Researcher: The target is the ribosomal silencing factor RsfS from Gammaproteobacteria: MNSKNIELSLVNELDNSKAHDVVTINVSKITSEMMSMIIATGNSTRHVRSVSMAITEFAKNQDIKVIGIEGQNSGEWVLIDLGDTVVHVMLSETRKLYDLEKLWSQPKSAS

The starting binder is a nanobody, numbered sequentially along its chain: QVQLVESGGGSVQAGGSLRLSCVASGDTSNILLMGWFRQAPGKEREGVAALLPPFGSTYYADSVKGRFTVSLDNAKNTVYLQMNSLKPEDTALYYCAASEFGFRPSLRLSYYDYWGQGTQVTVSA

Folding the sequences together gives this model.
């Protein structure tokens, strides 16, 4: 499955898990270590963990290697590293605080 | 902009311990990756330890696993490197490094945008 199809499938799985405000960002111009980032919001820590588990299981079923998972115990922000794609599932307030969309939409030399 | 200042280097006999500190200042709220690197004379700079501040996840070079521990004090914006069971081959200039673009605890130099000036560690036989 190529990178574009993986992104679309992950977005579909996030939607099936009732995550909201799903955004995909092309980060290939900022780093050579991945192609895209997907950010989604969950309603509660339990929901964030549930969505994150669904994404992890989906990746395994598609033979996509899960390189790492961060933050699953707290459920405020779960980072799922799939290599070419990194998925963030966050509570609304945590997503607003870190503002990853702004951070990763800027070129490194933009300042 | 982020400034990094290392301290705690010095001379110690083999088997001894040292604790390095790296204080981060400036716009530190966006630092998502921190690491320690070292460079011995005549050698290339190499990664020692890395940490993802929001999550506390760590990763270590094989040569230091079990002997070195990286940790973070968020209140002081300080990352530490506790170095135990030191060997002469640990002698190097130790650098603190950081990035705003962390998503993996990595020892690759290219992941890091900000660098300190380094602190010398010398381990005598």
């Amino acid at each position: 499955m190529n990178s574009k199809n993986i992104e679309l499938s992950l977005v579909n799985e996030l939607d099936n898990s009732k995550a909201h405000d799903v955004v995909t960002i092309n980060v290939s111009k900022i780093t050579s270590e991945m192609m895209s980032m997907i950010i989604a919001t969950g309603n509660s820590t339990r929901h964030v963990r549930s969505v994150s588990m669904a994404i992890t299981e989906f990746a395994k079923n598609q033979d996509i290697k899960v390189i790492g998972i961060e933050g699953q115990n707290s459920g405020e922000w779960v980072l799922i590293d799939l290599g070419d794609t990194v998925v963030h599932v966050m509570l609304s307030e945590t997503r607003k605080l870190y503002d990853l969309e702004k951070l990763w939409s800027q070129p490194k030399s933009a300042s | 902009q982020v400034q990094l200042v290392e301290s705690g280097g010095g001379s110690v006999q083999a088997g001894g311990s040292l604790r390095l500190s790296c204080v981060a200042s400036g716009d530190t709220s966006n630092i998502l990756l921190m690491g320690w690197f070292r460079q011995a004379p005549g050698k290339e700079r190499e990664g020692v330890a890395a940490l993802l501040p929001p999550f506390g996840s760590t990763y270590y070079a094989d040569s230091v696993k079990g002997r070195f521990t990286v940790s973070l004090d968020n209140a002081k914006n300080t990352v530490y490197l506790q170095m135990n069971s030191l060997k002469p081959e640990d002698t190097a200039l130790y650098y603190c490094a950081a990035s705003e673009f962390g998503f993996r605890p990595s020892l690759r130099l290219s992941y890091y945008d900000y660098w300190g000036q380094g602190t010398q560690v010398t381990v005598s036989a």

Where does it sit?

Modeller: Its CDR loops cover a largely hydrophobic surface, including the target's strand residues Trp77 and Leu79 and helical Tyr98, Leu103 and Trp104. The target's acidic Glu33, Glu70 and Asp81 offer polar contacts. All structures and binding changes here are computed, not measured.

Researcher: What happens with binder edits Leu32 to Met, Phe103 to Tyr, Arg104 to Met and Tyr111 to Leu?

Modeller: Predicted binding is greatly reduced, and no reliable pose emerges. In CDR3, Arg104 formed a salt bridge with the target's Asp81 and Tyr111 hydrogen-bonded to Glu33. Neither replacement can do that, though the cause isn't isolated.

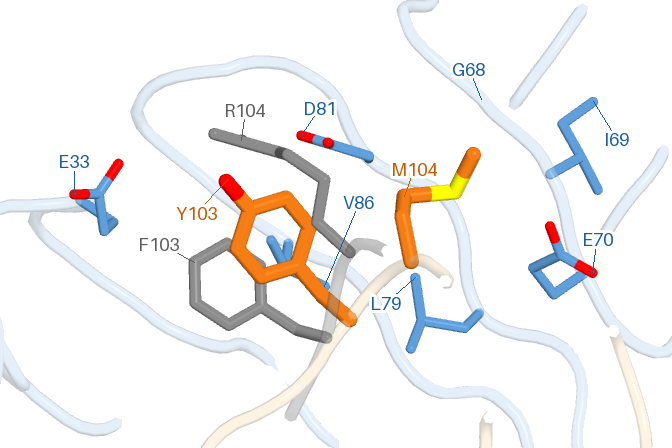
Phe103 to Tyr and Arg104 to Met near target Glu33 and Asp81, with old side chains gray, new ones orange and target residues blue. Only one of the repeated predictions is pictured each time, with dashes for its possible hydrogen bonds; the discussion ignores those that don't recur across predictions.

Researcher: And Phe55 to Lys, Ser57 to His and Phe103 to Tyr?

Modeller: That variant ranks far worse, with its placement uncertain. Phe55, in CDR2, lay against the target's Glu70, Gly71, Trp77 and Leu79, while Ser57 hydrogen-bonded to Glu70. Lysine's charge may suit that partly greasy patch poorly.

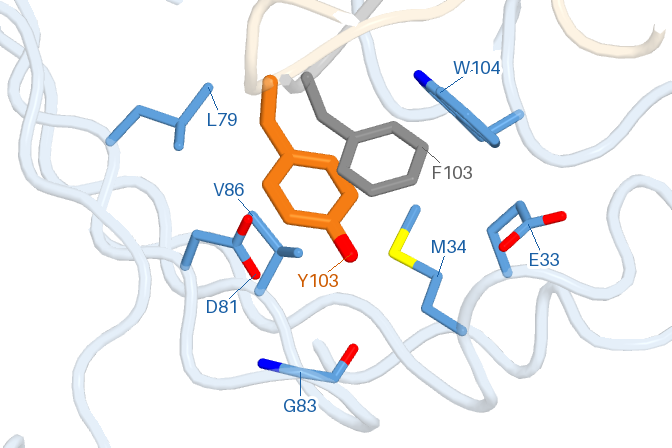
Phe103 to Tyr, overlaid on the earlier pose, near target Met34 and Trp104.

Researcher: What about Leu32 to Gly, Pro105 to Arg and Tyr111 to Asp?

Modeller: They are expected to hurt badly. Arg105 gains a salt bridge to the target's Glu70, but glycine in CDR1 gives up leucine's packing against Trp77 and Tyr98, and Asp111 loses hold of Glu33. The losses apparently outweigh the new bridge.

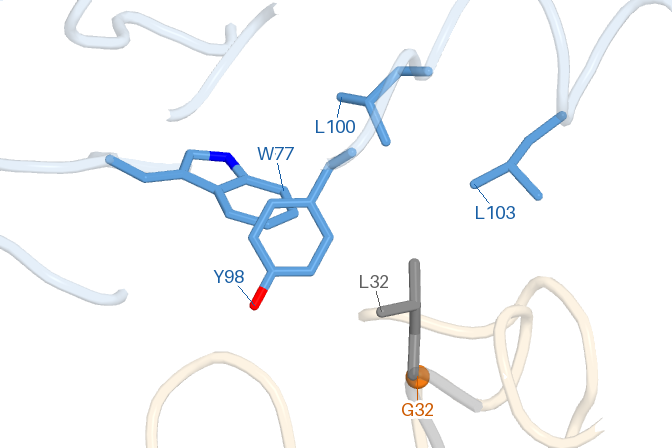
Leu32 to Gly beside target Trp77 and Tyr98.

Researcher: How do Arg104 to Gly and Ser110 to Asp fare?

Modeller: Predicted binding is reduced. The bridge to the target's Asp81 disappears and the binder shifts, with Asp110 reaching the target's Lys29 and Thr31. Arginine may help hold the pose.

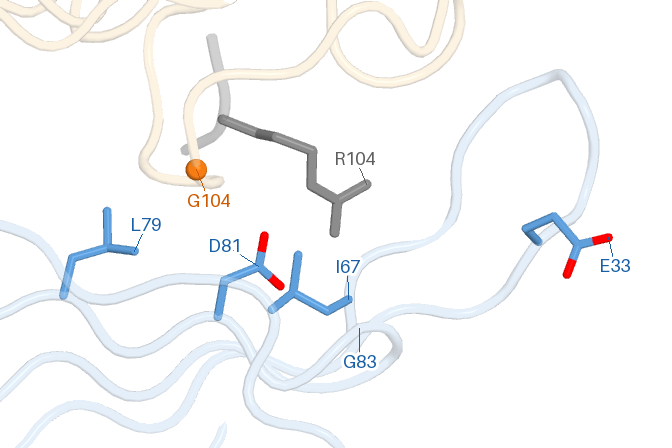
Arg104 to Gly near target Leu79 and Asp81.

Researcher: Take Pro54 to Val, Phe103 to Ile, Tyr111 to Leu and Asp113 to Ser.

Modeller: Predicted binding is essentially unchanged, so the starting design remains the template. Val54 adds the target's Tyr98 to its Trp77 contact, and Ile103 stays among hydrophobic residues. Tyr111's hydrogen bond to Glu33 and Asp113's bridge to Lys108 go, while Arg104 gains a bridge to Glu33. Neither lost bond seems essential.

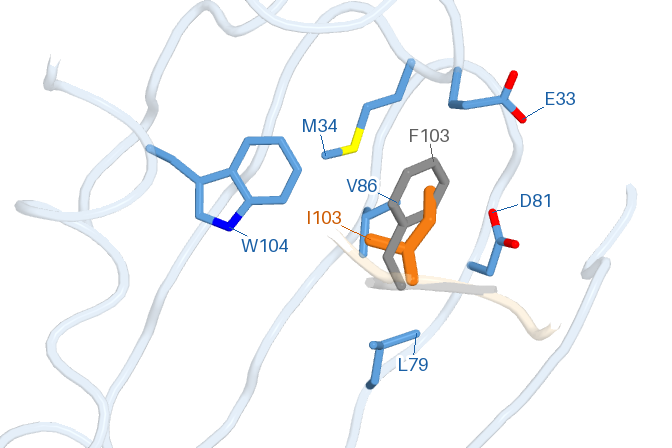
Phe103 to Ile among target Met34, Leu79 and Val86.

Researcher: Suppose we take Leu52 to His, Glu100 to Gly and Ser110 to Val?

Modeller: The combination is predicted to be very damaging, leaving no dependable pose. Leu52 rested on the target's Glu70, Glu100 on Leu103, and Ser110 only grazed Glu33. Those modest contacts don't explain so large a drop.

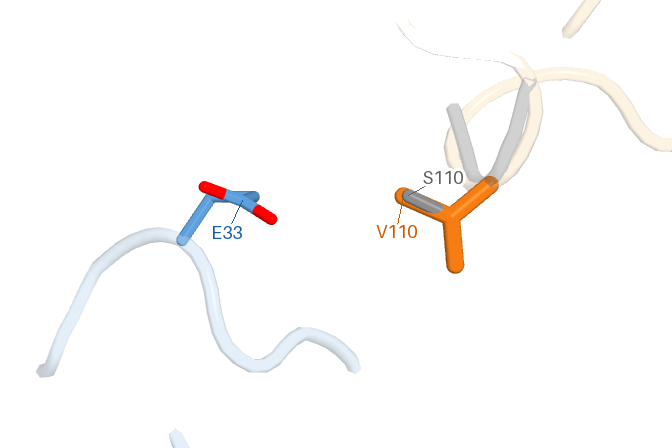
Ser110 to Val, overlaid on the earlier pose, near target Glu33.

Researcher: What of Ser29 to Leu, Asn30 to Trp, Glu100 to Asn and Pro105 to Asn?

Modeller: Predicted binding is improved, and this variant becomes the template. CDR1 positions 29 and 30 had no lasting contact. Now Leu29 meets the target's Leu97 and Tyr98, while Trp30 lies against Lys102 and Leu103 and hydrogen-bonds to Tyr98's backbone. The new asparagines touch little, so covering this helical surface is the likeliest explanation.

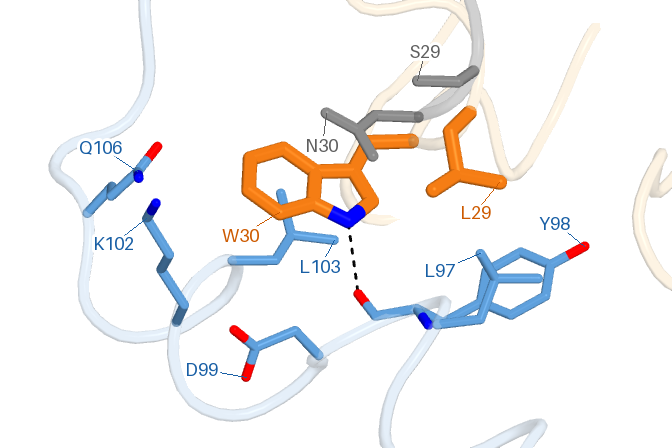
Ser29 to Leu and Asn30 to Trp beside target Leu97, Tyr98 and Leu103.

Researcher: And Leu32 to Phe with Phe101 to Tyr?

Modeller: They are predicted to be tolerated, and the template stays. Phe32 extends from the target's Tyr98 to Trp77, Leu100 and Leu103, while Tyr101 keeps the old contacts with Ile30, Leu103 and Trp104. Extra contact brings no evident gain.

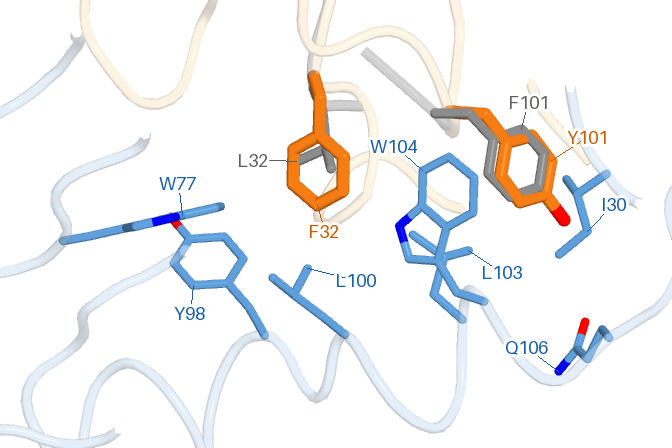
Leu32 to Phe and Phe101 to Tyr near target Trp77, Tyr98 and Trp104.

Researcher: How about Trp30 to Asn, Phe101 to Pro, Phe103 to Ile and Asp113 to Ser?

Modeller: This ranks much worse. Asn30 loses the target's Lys102 and the bond to Tyr98's backbone, and Pro101 loses Ile30. Ile103 and Ser113 appeared in a tolerated variant, so suspicion falls on removing the rings at 30 and 101.

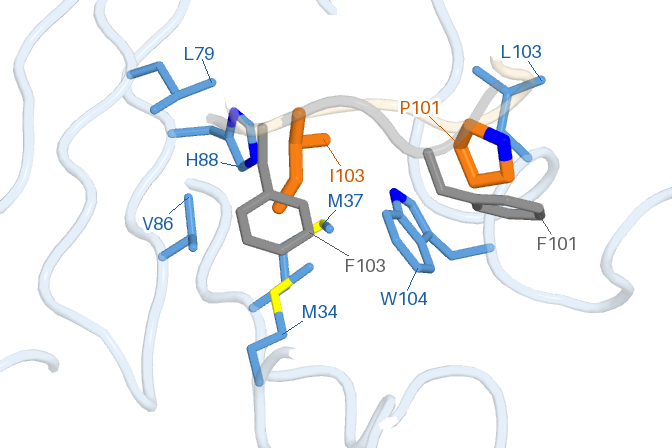
Phe101 to Pro and Phe103 to Ile near target Met34, Leu103 and Trp104.

Researcher: Consider Leu29 to Met, Phe101 to Tyr, Phe103 to Leu and Arg104 to Glu.

Modeller: Predicted binding is sharply reduced. Met29 keeps leucine's contacts, but Glu104 replaces the salt bridge with a negative charge near the target's Glu70. The pose shifts, taking Tyr101 away from the target's Trp104. Since Tyr101 was tolerated before, charge reversal is a plausible cause.

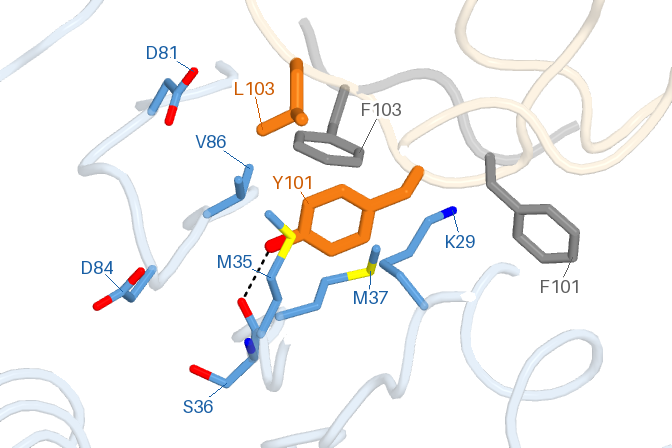
Phe101 to Tyr and Phe103 to Leu near target Met35, Met37 and Val86.

Researcher: What comes of Pro54 to Val, Gly102 to Val and Tyr111 to Asn?

Modeller: They are predicted to be advantageous, and all three enter the template. Val102 reaches the target's Leu79, where glycine made no consistent contact. Val54 keeps proline's partners, Trp77 and Tyr98, and Asn111 preserves the hydrogen bond to Glu33. The added hydrophobic packing may explain the gain.

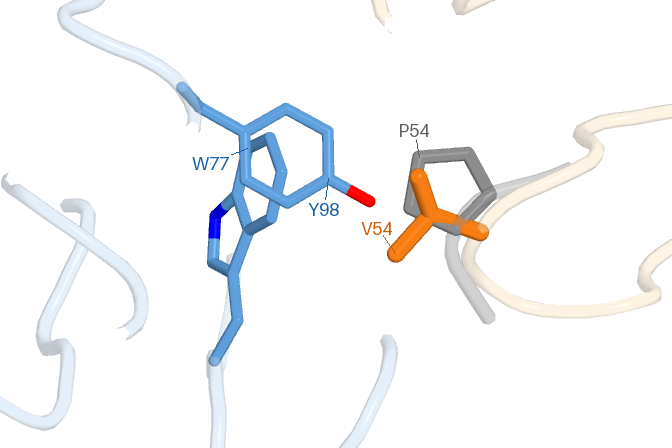
Pro54 to Val beside target Trp77 and Tyr98.

Researcher: And Leu52 to Lys with Ser106 to Met?

Modeller: The pair is expected to help, and both are carried forward. Leucine merely touched the target's Glu70, whereas lysine forms a salt bridge, although the binder's Tyr59 loses its hydrogen bond there. Position 106 has no stable contact either way, which points to charge pairing without proving it.

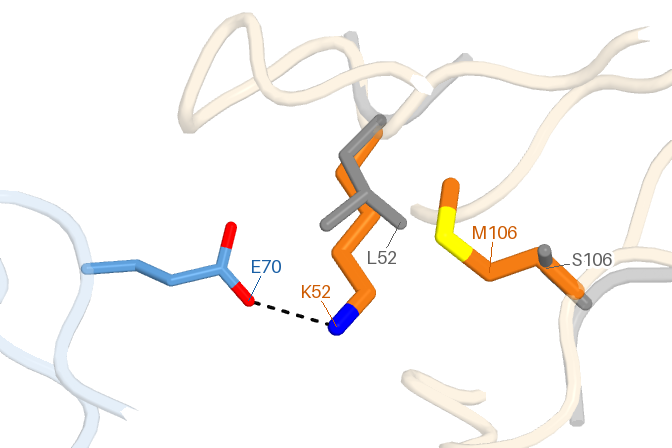
Leu52 to Lys and Ser106 to Met, with target Glu70.

Researcher: What about Phe55 to Asn and Phe101 to Met?

Modeller: The variant ranks far worse and has no trustworthy pose. Phe55 covered the target's Trp77 and Leu79, and Phe101 now occupied a pocket including Val27, Ile30, Met34, Met37 and Trp104. Polar asparagine and flexible methionine may fill those spaces poorly.

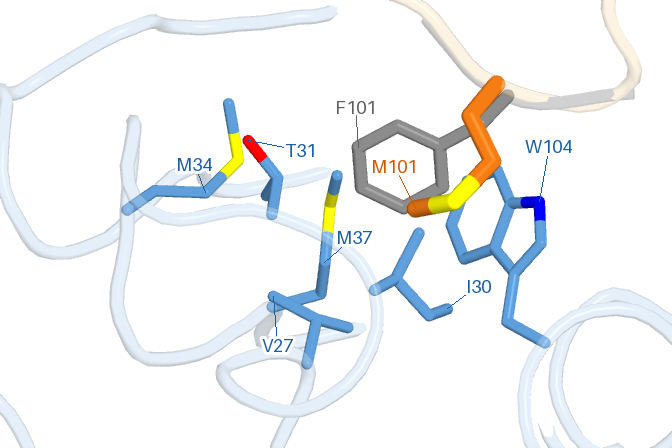
Phe101 to Met, overlaid on the earlier pose, among target Ile30, Met37 and Trp104.

Researcher: Take Ser57 to Asn, Phe103 to Arg, Ser110 to Ile and Asn111 to Tyr.

Modeller: These are expected to hurt greatly, and the binder's position becomes unclear. Ser57 and Asn111 hydrogen-bonded to the target's Glu70 and Glu33, and Phe103 leaned on Ile30, Thr31 and Glu33. Putting a charge against Ile30 could be costly, but no edit is isolated.

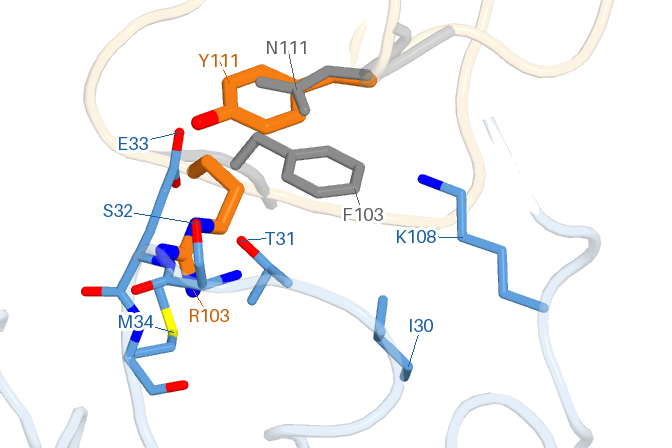
Phe103 to Arg and Asn111 to Tyr, overlaid on the earlier pose, near target Ile30 and Glu33.

Researcher: How does Leu29 to Trp with Phe55 to Ser do?

Modeller: It is predicted to be highly damaging, with no convincing pose. Tryptophan might crowd leucine's place against the target's Leu97 and Tyr98, and serine cannot cover Trp77 and Leu79. Each variant replacing Phe55 has ranked far worse, always with accompanying edits.

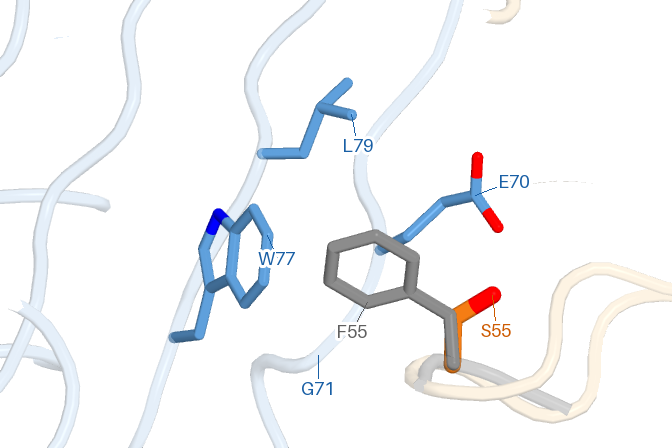
Phe55 to Ser, overlaid on the earlier pose, near target Trp77 and Leu79.

Researcher: And Leu32 to Gln, Ser57 to Pro, Val102 to Leu and Arg104 to Leu?

Modeller: Predicted binding is heavily reduced, and the pose is unresolved. Glutamine brings polarity to a position facing the target's Trp77, Tyr98 and Trp104. Proline lacks the hydroxyl that served Glu70, and Leu104 cannot bridge to Asp81. Any of these could contribute, as could extra bulk at 102.

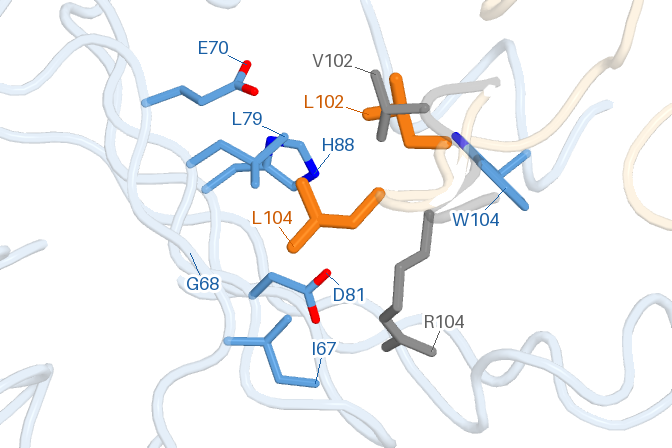
Val102 to Leu and Arg104 to Leu near target Leu79 and Asp81.

Researcher: What about Leu29 to Ile, Ser57 to Thr, Phe103 to Tyr and Asn105 to Ser?

Modeller: The variant ranks about the same, so the template stays. Ile29 still meets the target's Leu97 and Tyr98, and Thr57 keeps the hydrogen bond to Glu70. Tyr103 retains Thr31 and Glu33 but loses Ile30, while Ser105 adds a hydrogen bond to Glu33. These conservative swaps largely preserve the chemistry.

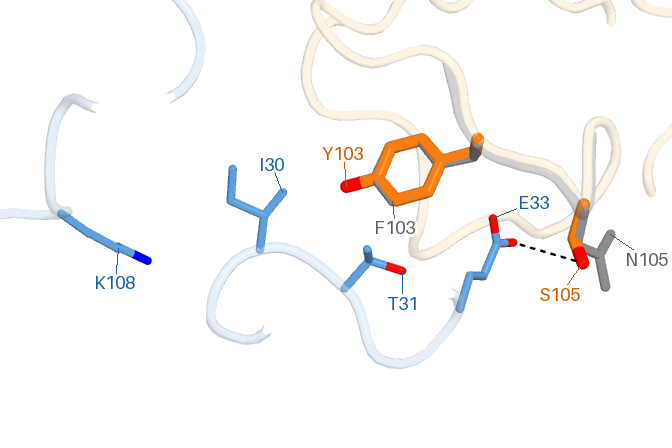
Phe103 to Tyr and Asn105 to Ser near target Thr31 and Glu33.

Researcher: Which design is best overall?

Modeller: The template carrying Leu29, Trp30, Lys52, Val54, Asn100, Val102, Asn105, Met106 and Asn111. It ranks far better than the start, and its predicted interface is confident: QVQLVESGGGSVQAGGSLRLSCVASGDTLWILLMGWFRQAPGKEREGVAALKPVFGSTYYADSVKGRFTVSLDNAKNTVYLQMNSLKPEDTALYYCAASNFVFRNMLRLSNYDYWGQGTQVTVSA

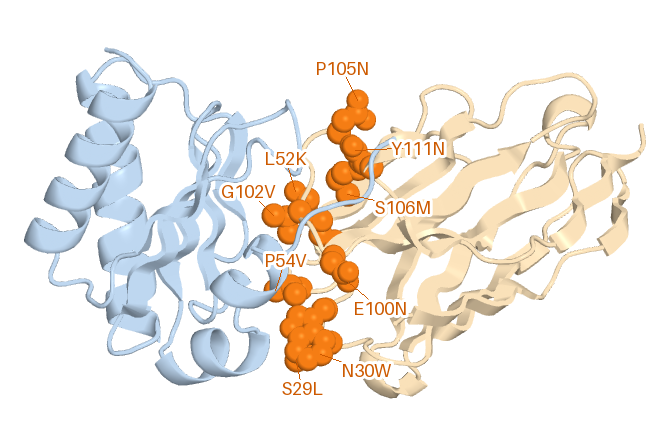
The final complex, with the target pale blue, the binder pale orange and changed side chains as orange spheres.

Researcher: So what does this target want from a binder?

Modeller: The predictions favor broad hydrophobic coverage, though grouped edits leave individual credit uncertain. In CDR1, that means Leu or Ile at 29, Trp at 30 and Leu or Phe at 32, over the target's Leu97, Tyr98 and Leu103. Phe55 covers the target's Trp77 and Leu79, an aromatic ring at 101 sits by Ile30 and Trp104, and Val102 fills in beside Leu79.

They also favor complementing the target's acids: Lys52 and a small hydroxyl at 57 for Glu70, Arg104 for Asp81, and hydrogen bonds from 105 and 111 to Glu33. Binder position 103 can accept Phe, Tyr or Ile, depending on context. Avoid small or polar replacements at 32 and 55, losing the ring at 101, and removing or reversing the positive charge at 104.